Q: The target is a DUF600 family protein: MIEIIYDVATLEDSCYIEILPDKYKDECWNMSSIYFTEENFCYIIPTFRKCYKKFDYFSYNEIEVDTWKLIMKELEKVKNYLTNNPIPDTLKDVIGFPFTNSEKDFMENYDTNLKQLILMIDDFQVWIEAKKTSTKYITVLGM

The starting minibinder is: MNELYEYAIKKVRDKKKKGLKISEMSVYKAAYVGELYEEGKLDEIDDENEKIELMKEAYEKYKDEGITAEELLEKF

Here is the predicted structure of the unmutated complex.
Amino acid sequence: MIEIIYDVATLEDSCYIEILPDKYKDECWNMSSIYFTEENFCYIIPTFRKCYKKFDYFSYNEIEVDTWKLIMKELEKVKNYLTNNPIPDTLKDVIGFPFTNSEKDFMENYDTNLKQLILMIDDFQVWIEAKKTSTKYITVLGM
Amino acid sequence: MNELYEYAIKKVRDKKKKGLKISEMSVYKAAYVGELYEEGKLDEIDDENEKIELMKEAYEKYKDEGITAEELLEKF
Repeated sequence: MIEIIYDVATLEDSCYIEILPDKYKDECWNMSSIYFTEENFCYIIPTFRKCYKKFDYFSYNEIEVDTWKLIMKELEKVKNYLTNNPIPDTLKDVIGFPFTNSEKDFMENYDTNLKQLILMIDDFQVWIEAKKTSTKYITVLGM
Repeated sequence: MNELYEYAIKKVRDKKKKGLKISEMSVYKAAYVGELYEEGKLDEIDDENEKIELMKEAYEKYKDEGITAEELLEKF
């Protein structure tokens, strides 16, 4: 399932990326946060590396709202690309596939996965837009 | 003060403290990072590909040796 996880209590046997609508306060697994599975976050990880050169997947990343505006603008471009039903072979140039079988598995259910990824990006943009008016930082808590 | 060490340990400790389910891989990663830190080997790991390989090494180290996540979790 390609989706955002909104409830920390539902997290189970996978590693997760946490998006905290605040600065890092030396605490993980926050109730106010949203979560991605590692695979689902990696689909959009190229956007973070492009817009925030300091991005460290294995640490916390306190990202200013102004930088989030750039990230959201870049995600809009990614979403538009995906909405145009791209040739599957071009996908690896735009989104990330983290595991040996990630690309193959994505392609085996391409139409469904593409639609779900578009919806996940849209939901993420909505959540970020809602949070960036009430904080100066939104933190990506990595793996 | 190695940030990879501190953050890896924090993720496991906070999840344990909050009574949340902890993935087998998260425990193996934290335990292995801790061992490398104690051995003075962690400071040389800066590259992202090296960090990814470290995750694979952690899994192989404990899973293949039959050391369970539950046994390792007691250390946190």

A: Every structure and binding effect described here is a computational prediction, not a measurement.

Q: The first candidate combines K11I and K51W. Binder Lys11 hydrogen-bonds to the target backbone at Tyr16 and Gly142, while Lys51 forms a salt bridge with target Asp56. What happens?

A: The modelled interaction gets weaker, and no reliable pose emerges. Neither new side chain can reproduce lysine's charged contacts, but their effects cannot be separated.

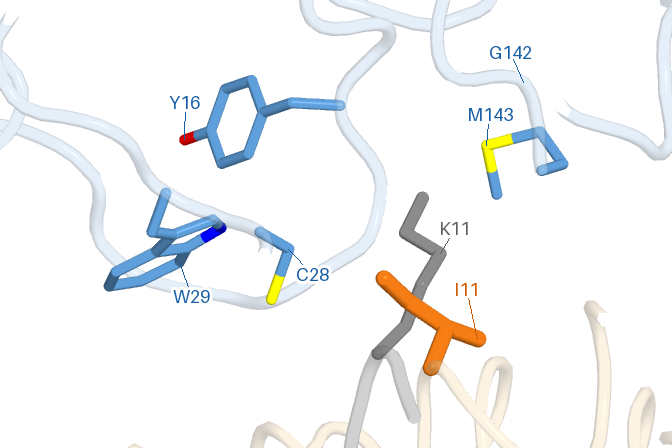
K11I near target Tyr16, Trp29 and Gly142, with the old side chain gray, the new one orange and target residues blue. These views use one predicted model apiece and draw its polar contacts as dashes; the discussion ignores those that don't recur across predictions.

Q: What about E48W? Glu48, in the binder's third helix, pairs with target Arg49 and touches Phe58.

A: It is predicted to be tolerated, with about no change, so the starting design stays the reference. Tryptophan lies against target Cys42, Arg49 and Tyr57, perhaps making up in packing for the lost salt bridge.

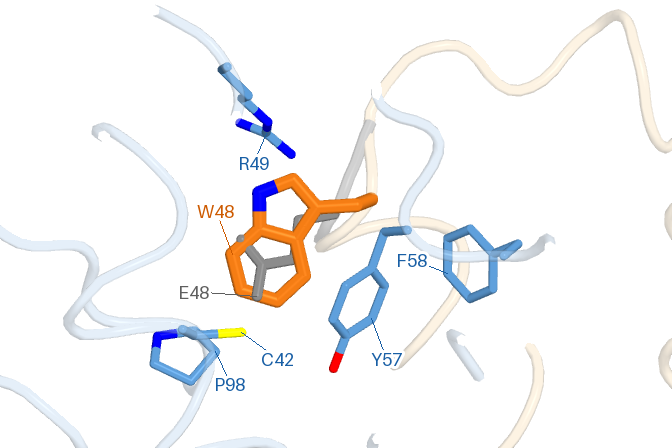
E48W near target Cys42, Arg49 and Tyr57, with the old binder overlaid on the new pose.

Q: And K10E with K21H? Binder Lys10 forms a salt bridge with target Asp26, and the loop residue Lys21 touches target Glu12.

A: This candidate is predicted to bind worse, and its placement is uncertain. Both replacements take positive charge away from acidic loops, and glutamate may also repel Asp26.

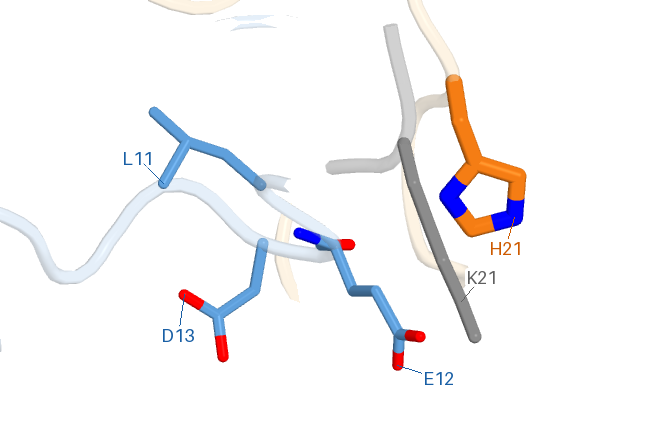
K21H near target Glu12 and Asp13.

Q: How do K11F and K51A fare, replacing the binder lysines that reach the target's backbone and Asp56?

A: They give a poorer predicted binder with no dependable pose. Losing the amino groups is a plausible cause, though either replacement could be responsible.

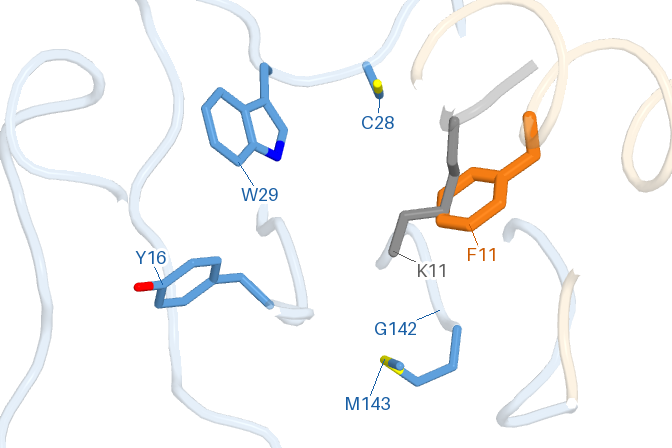
K11F near target Tyr16, Trp29 and Gly142.

Q: Next come Y7F and M25F. Tyr7, in the binder's first helix, packs against target Phe58, Tyr60 and Leu141 and hydrogen-bonds to the Gly142 backbone. Met25, in the second helix, has no steady contact.

A: The pair is predicted to be advantageous and becomes the reference. Phe7 loses the hydrogen bond but keeps the packing and adds target Tyr24, while Phe25 reaches target Cys15. Extra nonpolar contact may explain the gain, through either ring or both.

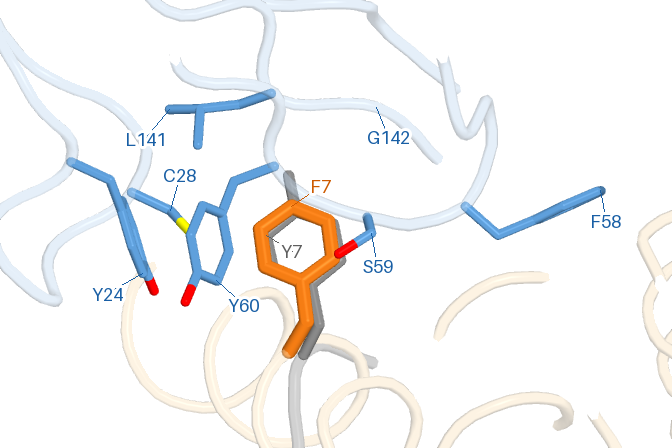
Y7F among target Tyr24, Phe58, Tyr60 and Leu141.

Q: What does K11I do alone? Binder Lys11 still bonds to the target backbone at Tyr16 and Gly142 and rests on Trp29.

A: Predicted binding is far worse, and no convincing pose is found. Isoleucine is shorter and has no side-chain donor, so lysine's reach to backbone oxygens probably matters, as the phenylalanine candidate also suggests.

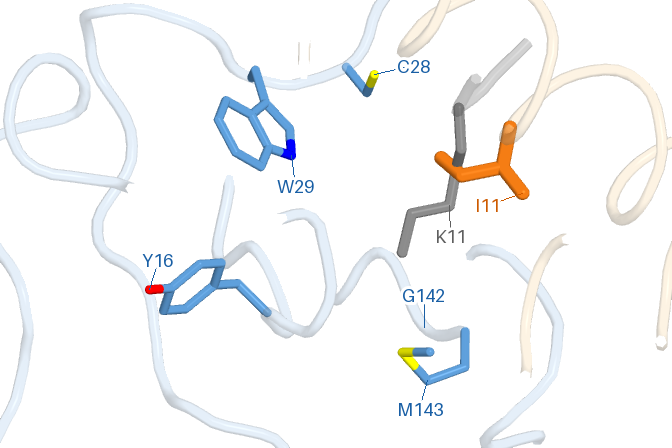
K11I near target Tyr16, Trp29 and Gly142.

Q: Consider S23H with K29R. The binder's loop residue Ser23 touches target Ser14, and Lys29 hydrogen-bonds to the target's Met143 backbone.

A: The modelled interaction weakens. His23 contacts target Asp13 instead, and Arg29 swaps the backbone bond for a salt bridge with target Glu38. The new contacts apparently do not repay the old ones.

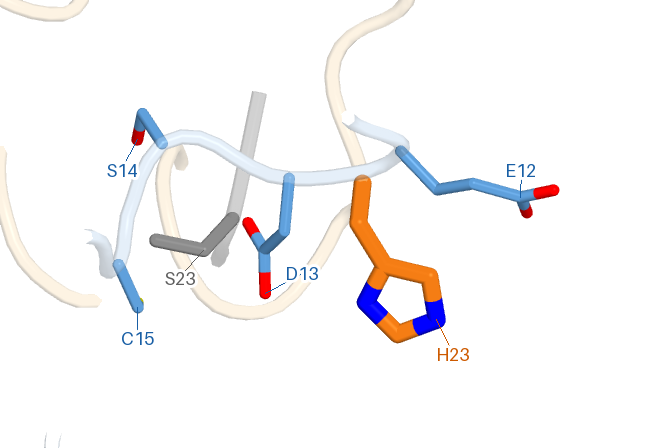
S23H near target Asp13 and Ser14.

Q: What about F7N, where the binder's ring sits among target Tyr24, Phe58, Tyr60 and Leu141?

A: It is a poorer predicted binder, without a trustworthy pose. Small, polar asparagine probably cannot fill this largely hydrophobic site.

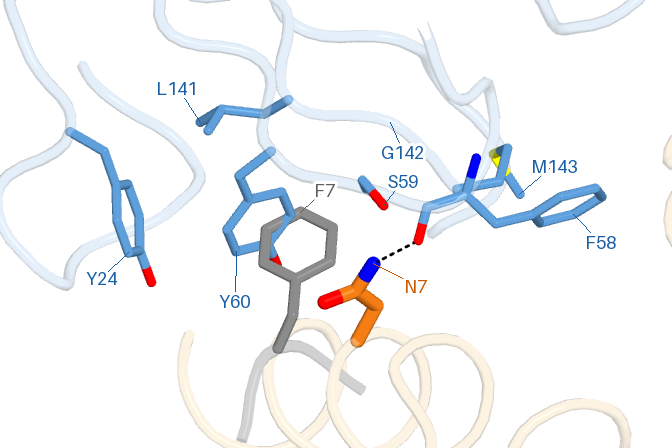
F7N among target Tyr24, Phe58, Tyr60 and Leu141.

Q: And K18H? Binder Lys18 pairs with target Glu27 and bonds to the backbone of Cys28 and Trp29.

A: This replacement is predicted to be damaging. Histidine hydrogen-bonds to Glu27 and Cys28 but only packs against Trp29, and the salt bridge passes to binder Lys17. A long, charged side chain seems to suit position 18 better.

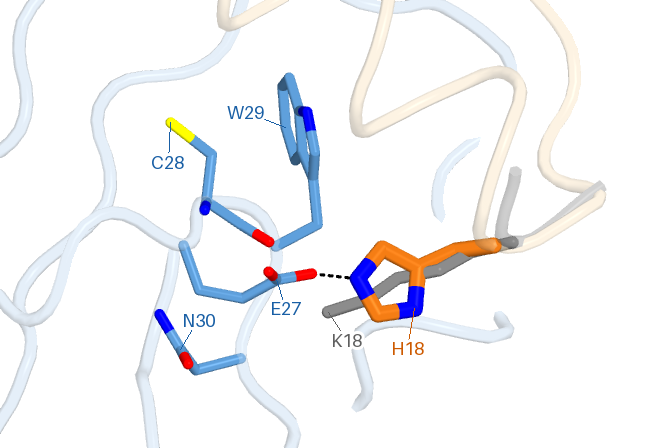
K18H near target Glu27, Cys28 and Trp29.

Q: Now F7Y and L20F. Binder Phe7 occupies the aromatic site, and Leu20, in the loop, rests on target Trp29.

A: Together they are predicted to bind worse. Tyr7 regains its bond to the target's Gly142 backbone, but Phe20 leaves Trp29 for target Val8, and binder Lys51 loses its salt bridge. Those losses may outweigh the bond, though neither replacement is isolated.

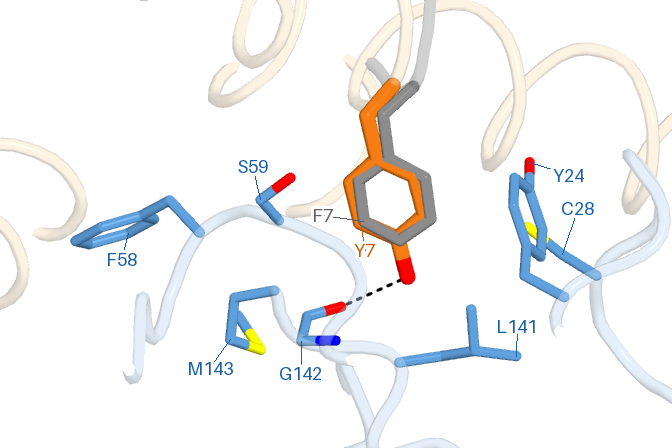
F7Y near target Tyr24, Phe58 and Gly142.

Q: How does K21D do? Binder Lys21 lies against target Glu12 and Asp13.

A: The modelled interaction gets weaker. Aspartate hardly reaches either residue, probably because it is shorter and shares their negative charge.

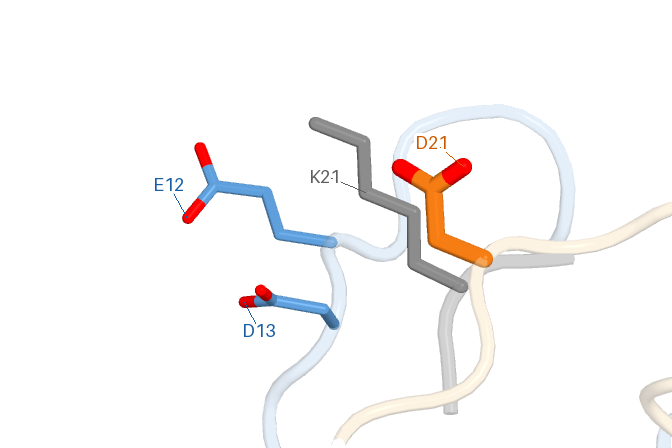
K21D beside target Glu12 and Asp13.

Q: What about K51Y alone? In the binder's third helix, Lys51 pairs with target Asp56 and packs on Phe58.

A: The result is a poorer predicted binder. Tyrosine keeps the Phe58 contact but loses the salt bridge, and binder Glu3 comes close to Asp56, where the like charges may repel.

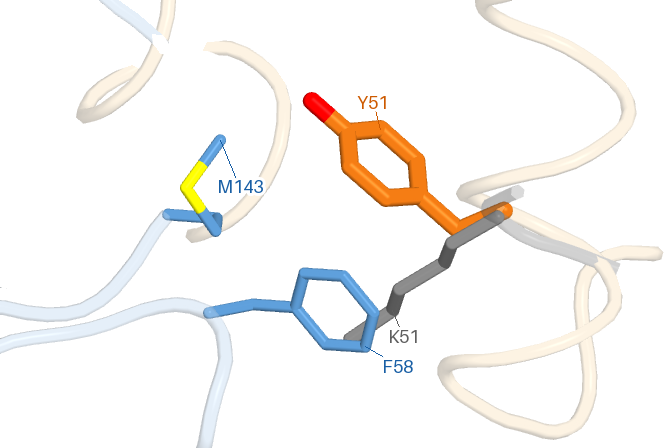
K51Y near target Phe58 and Met143, with the old binder overlaid on the new pose.

Q: And S26P with K51R? Ser26, in the binder's second helix, only grazes target Cys15, while Lys51 contacts target Asp56 and Phe58.

A: This candidate is predicted to bind worse. Pro26 packs on target Ser14 and Cys15, and Arg51 touches Phe58 but, despite its charge, does not pair with Asp56. That loss may matter, or proline may strain the helix.

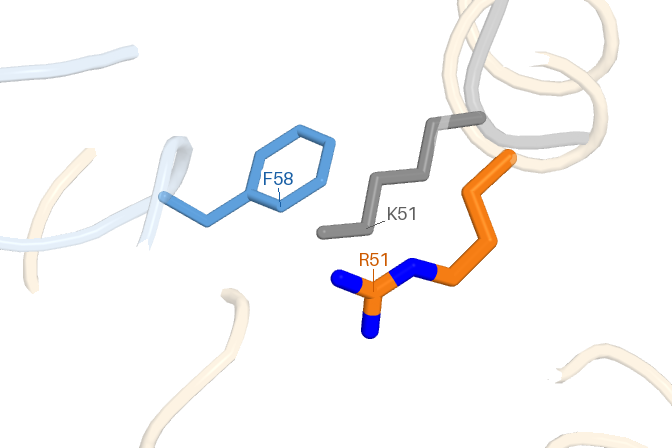
K51R near target Phe58, with the old binder overlaid on the new pose.

Q: Next are K10R and K15Y, in the binder's first helix. Lys10 touches target Asp26 and bonds to its backbone. Lys15 bonds to the target's Ser14 backbone and rests on Trp29.

A: The modelled interaction gets stronger, making this the reference. Arg10 forms a salt bridge with Asp26, and Tyr15 packs against Ser14, Cys28 and Trp29. Binder Lys11 also shifts its bonding from target Tyr16 and Trp29 to Ser14. Both the charge pairing and the broad ring plausibly help.

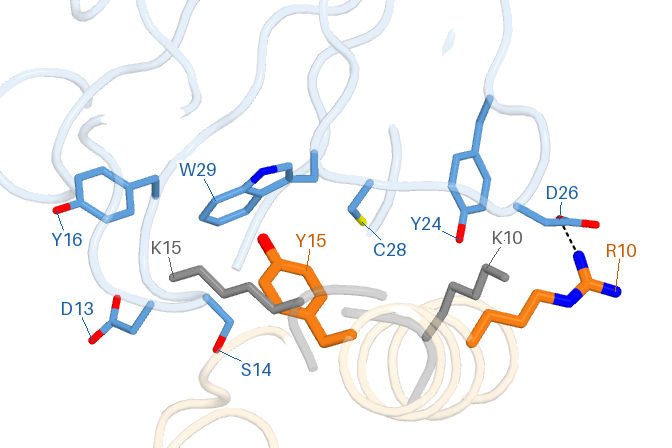
K15Y and K10R near target Ser14, Asp26, Cys28 and Trp29.

Q: What of F25N with I52M? Binder Phe25 now packs on target Phe58 and Met143, and Ile52, in the third helix, also touches Phe58.

A: The combination is predicted to be severely damaging. Asn25 contacts target Cys15 instead, Met52 touches target Tyr57 and Phe58, and binder Arg10 loses its salt bridge. Removing the ring may uncover a hydrophobic patch, but methionine could share the blame.

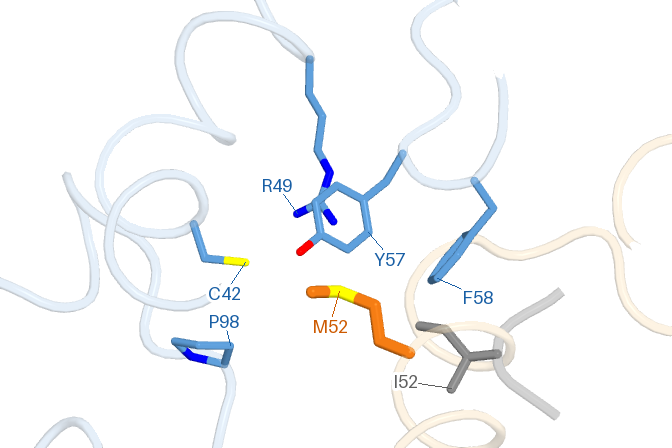
I52M near target Tyr57 and Phe58.

Q: And I52D alone, at that same contact with target Phe58?

A: It is a better predicted binder and becomes the reference. Aspartate still touches Phe58 and gains no new partner, so the contacts do not explain the improvement.

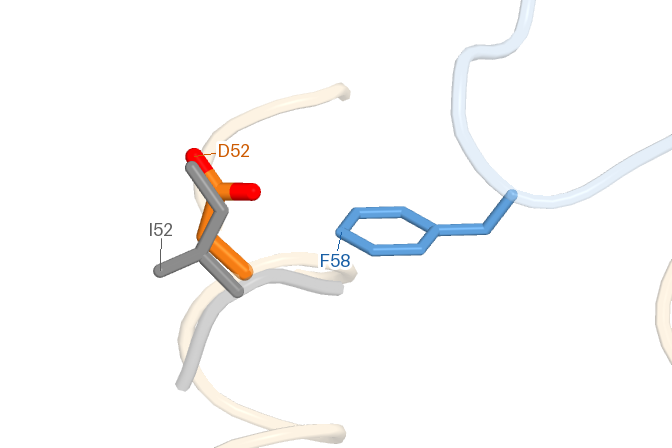
I52D beside target Phe58.

Q: Which design is best overall?

A: The I52D candidate, which also carries Y7F, K10R, K15Y and M25F. It is predicted to bind far better than the starting design, with a confidently modelled interface.

Its sequence is: MNELYEFAIRKVRDYKKKGLKISEFSVYKAAYVGELYEEGKLDEIDDENEKDELMKEAYEKYKDEGITAEELLEKF

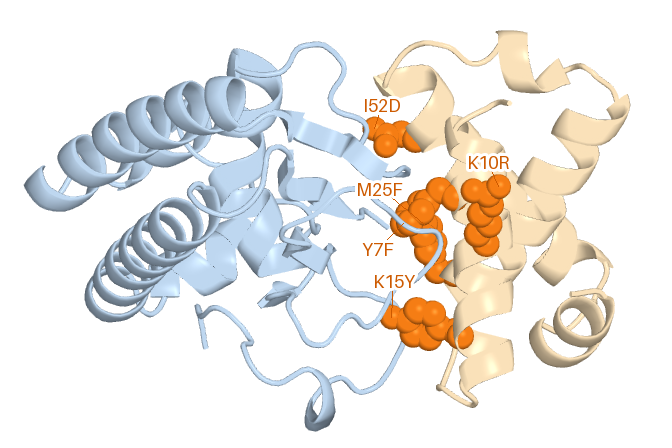
The whole final complex, with the target pale blue, the binder pale orange and side chains that differ from the start as orange spheres.

Q: What does this target want from a binder?

A: The predictions favor aromatic packing surrounded by long, positive side chains. Binder Phe7 fills the site by target Tyr24, Phe58, Tyr60 and Leu141. Phe25 covers target Phe58 and Met143, and Tyr15 and Leu20 meet target Trp29, although these positions were only changed in pairs.

Binder Lys11 appears especially important for reaching the target backbone. Binder Arg10, Lys18 and Lys51 pair with target Asp26, Glu27 and Asp56, respectively, and Lys21 lies by target Asp13. Binder position 48 accepts glutamate or tryptophan, and 52 favors aspartate over isoleucine.

The predictions argue against a small polar residue at binder position 7, a hydrophobic one at 11, an acid at 21, and giving up the lysines at 18 and 51.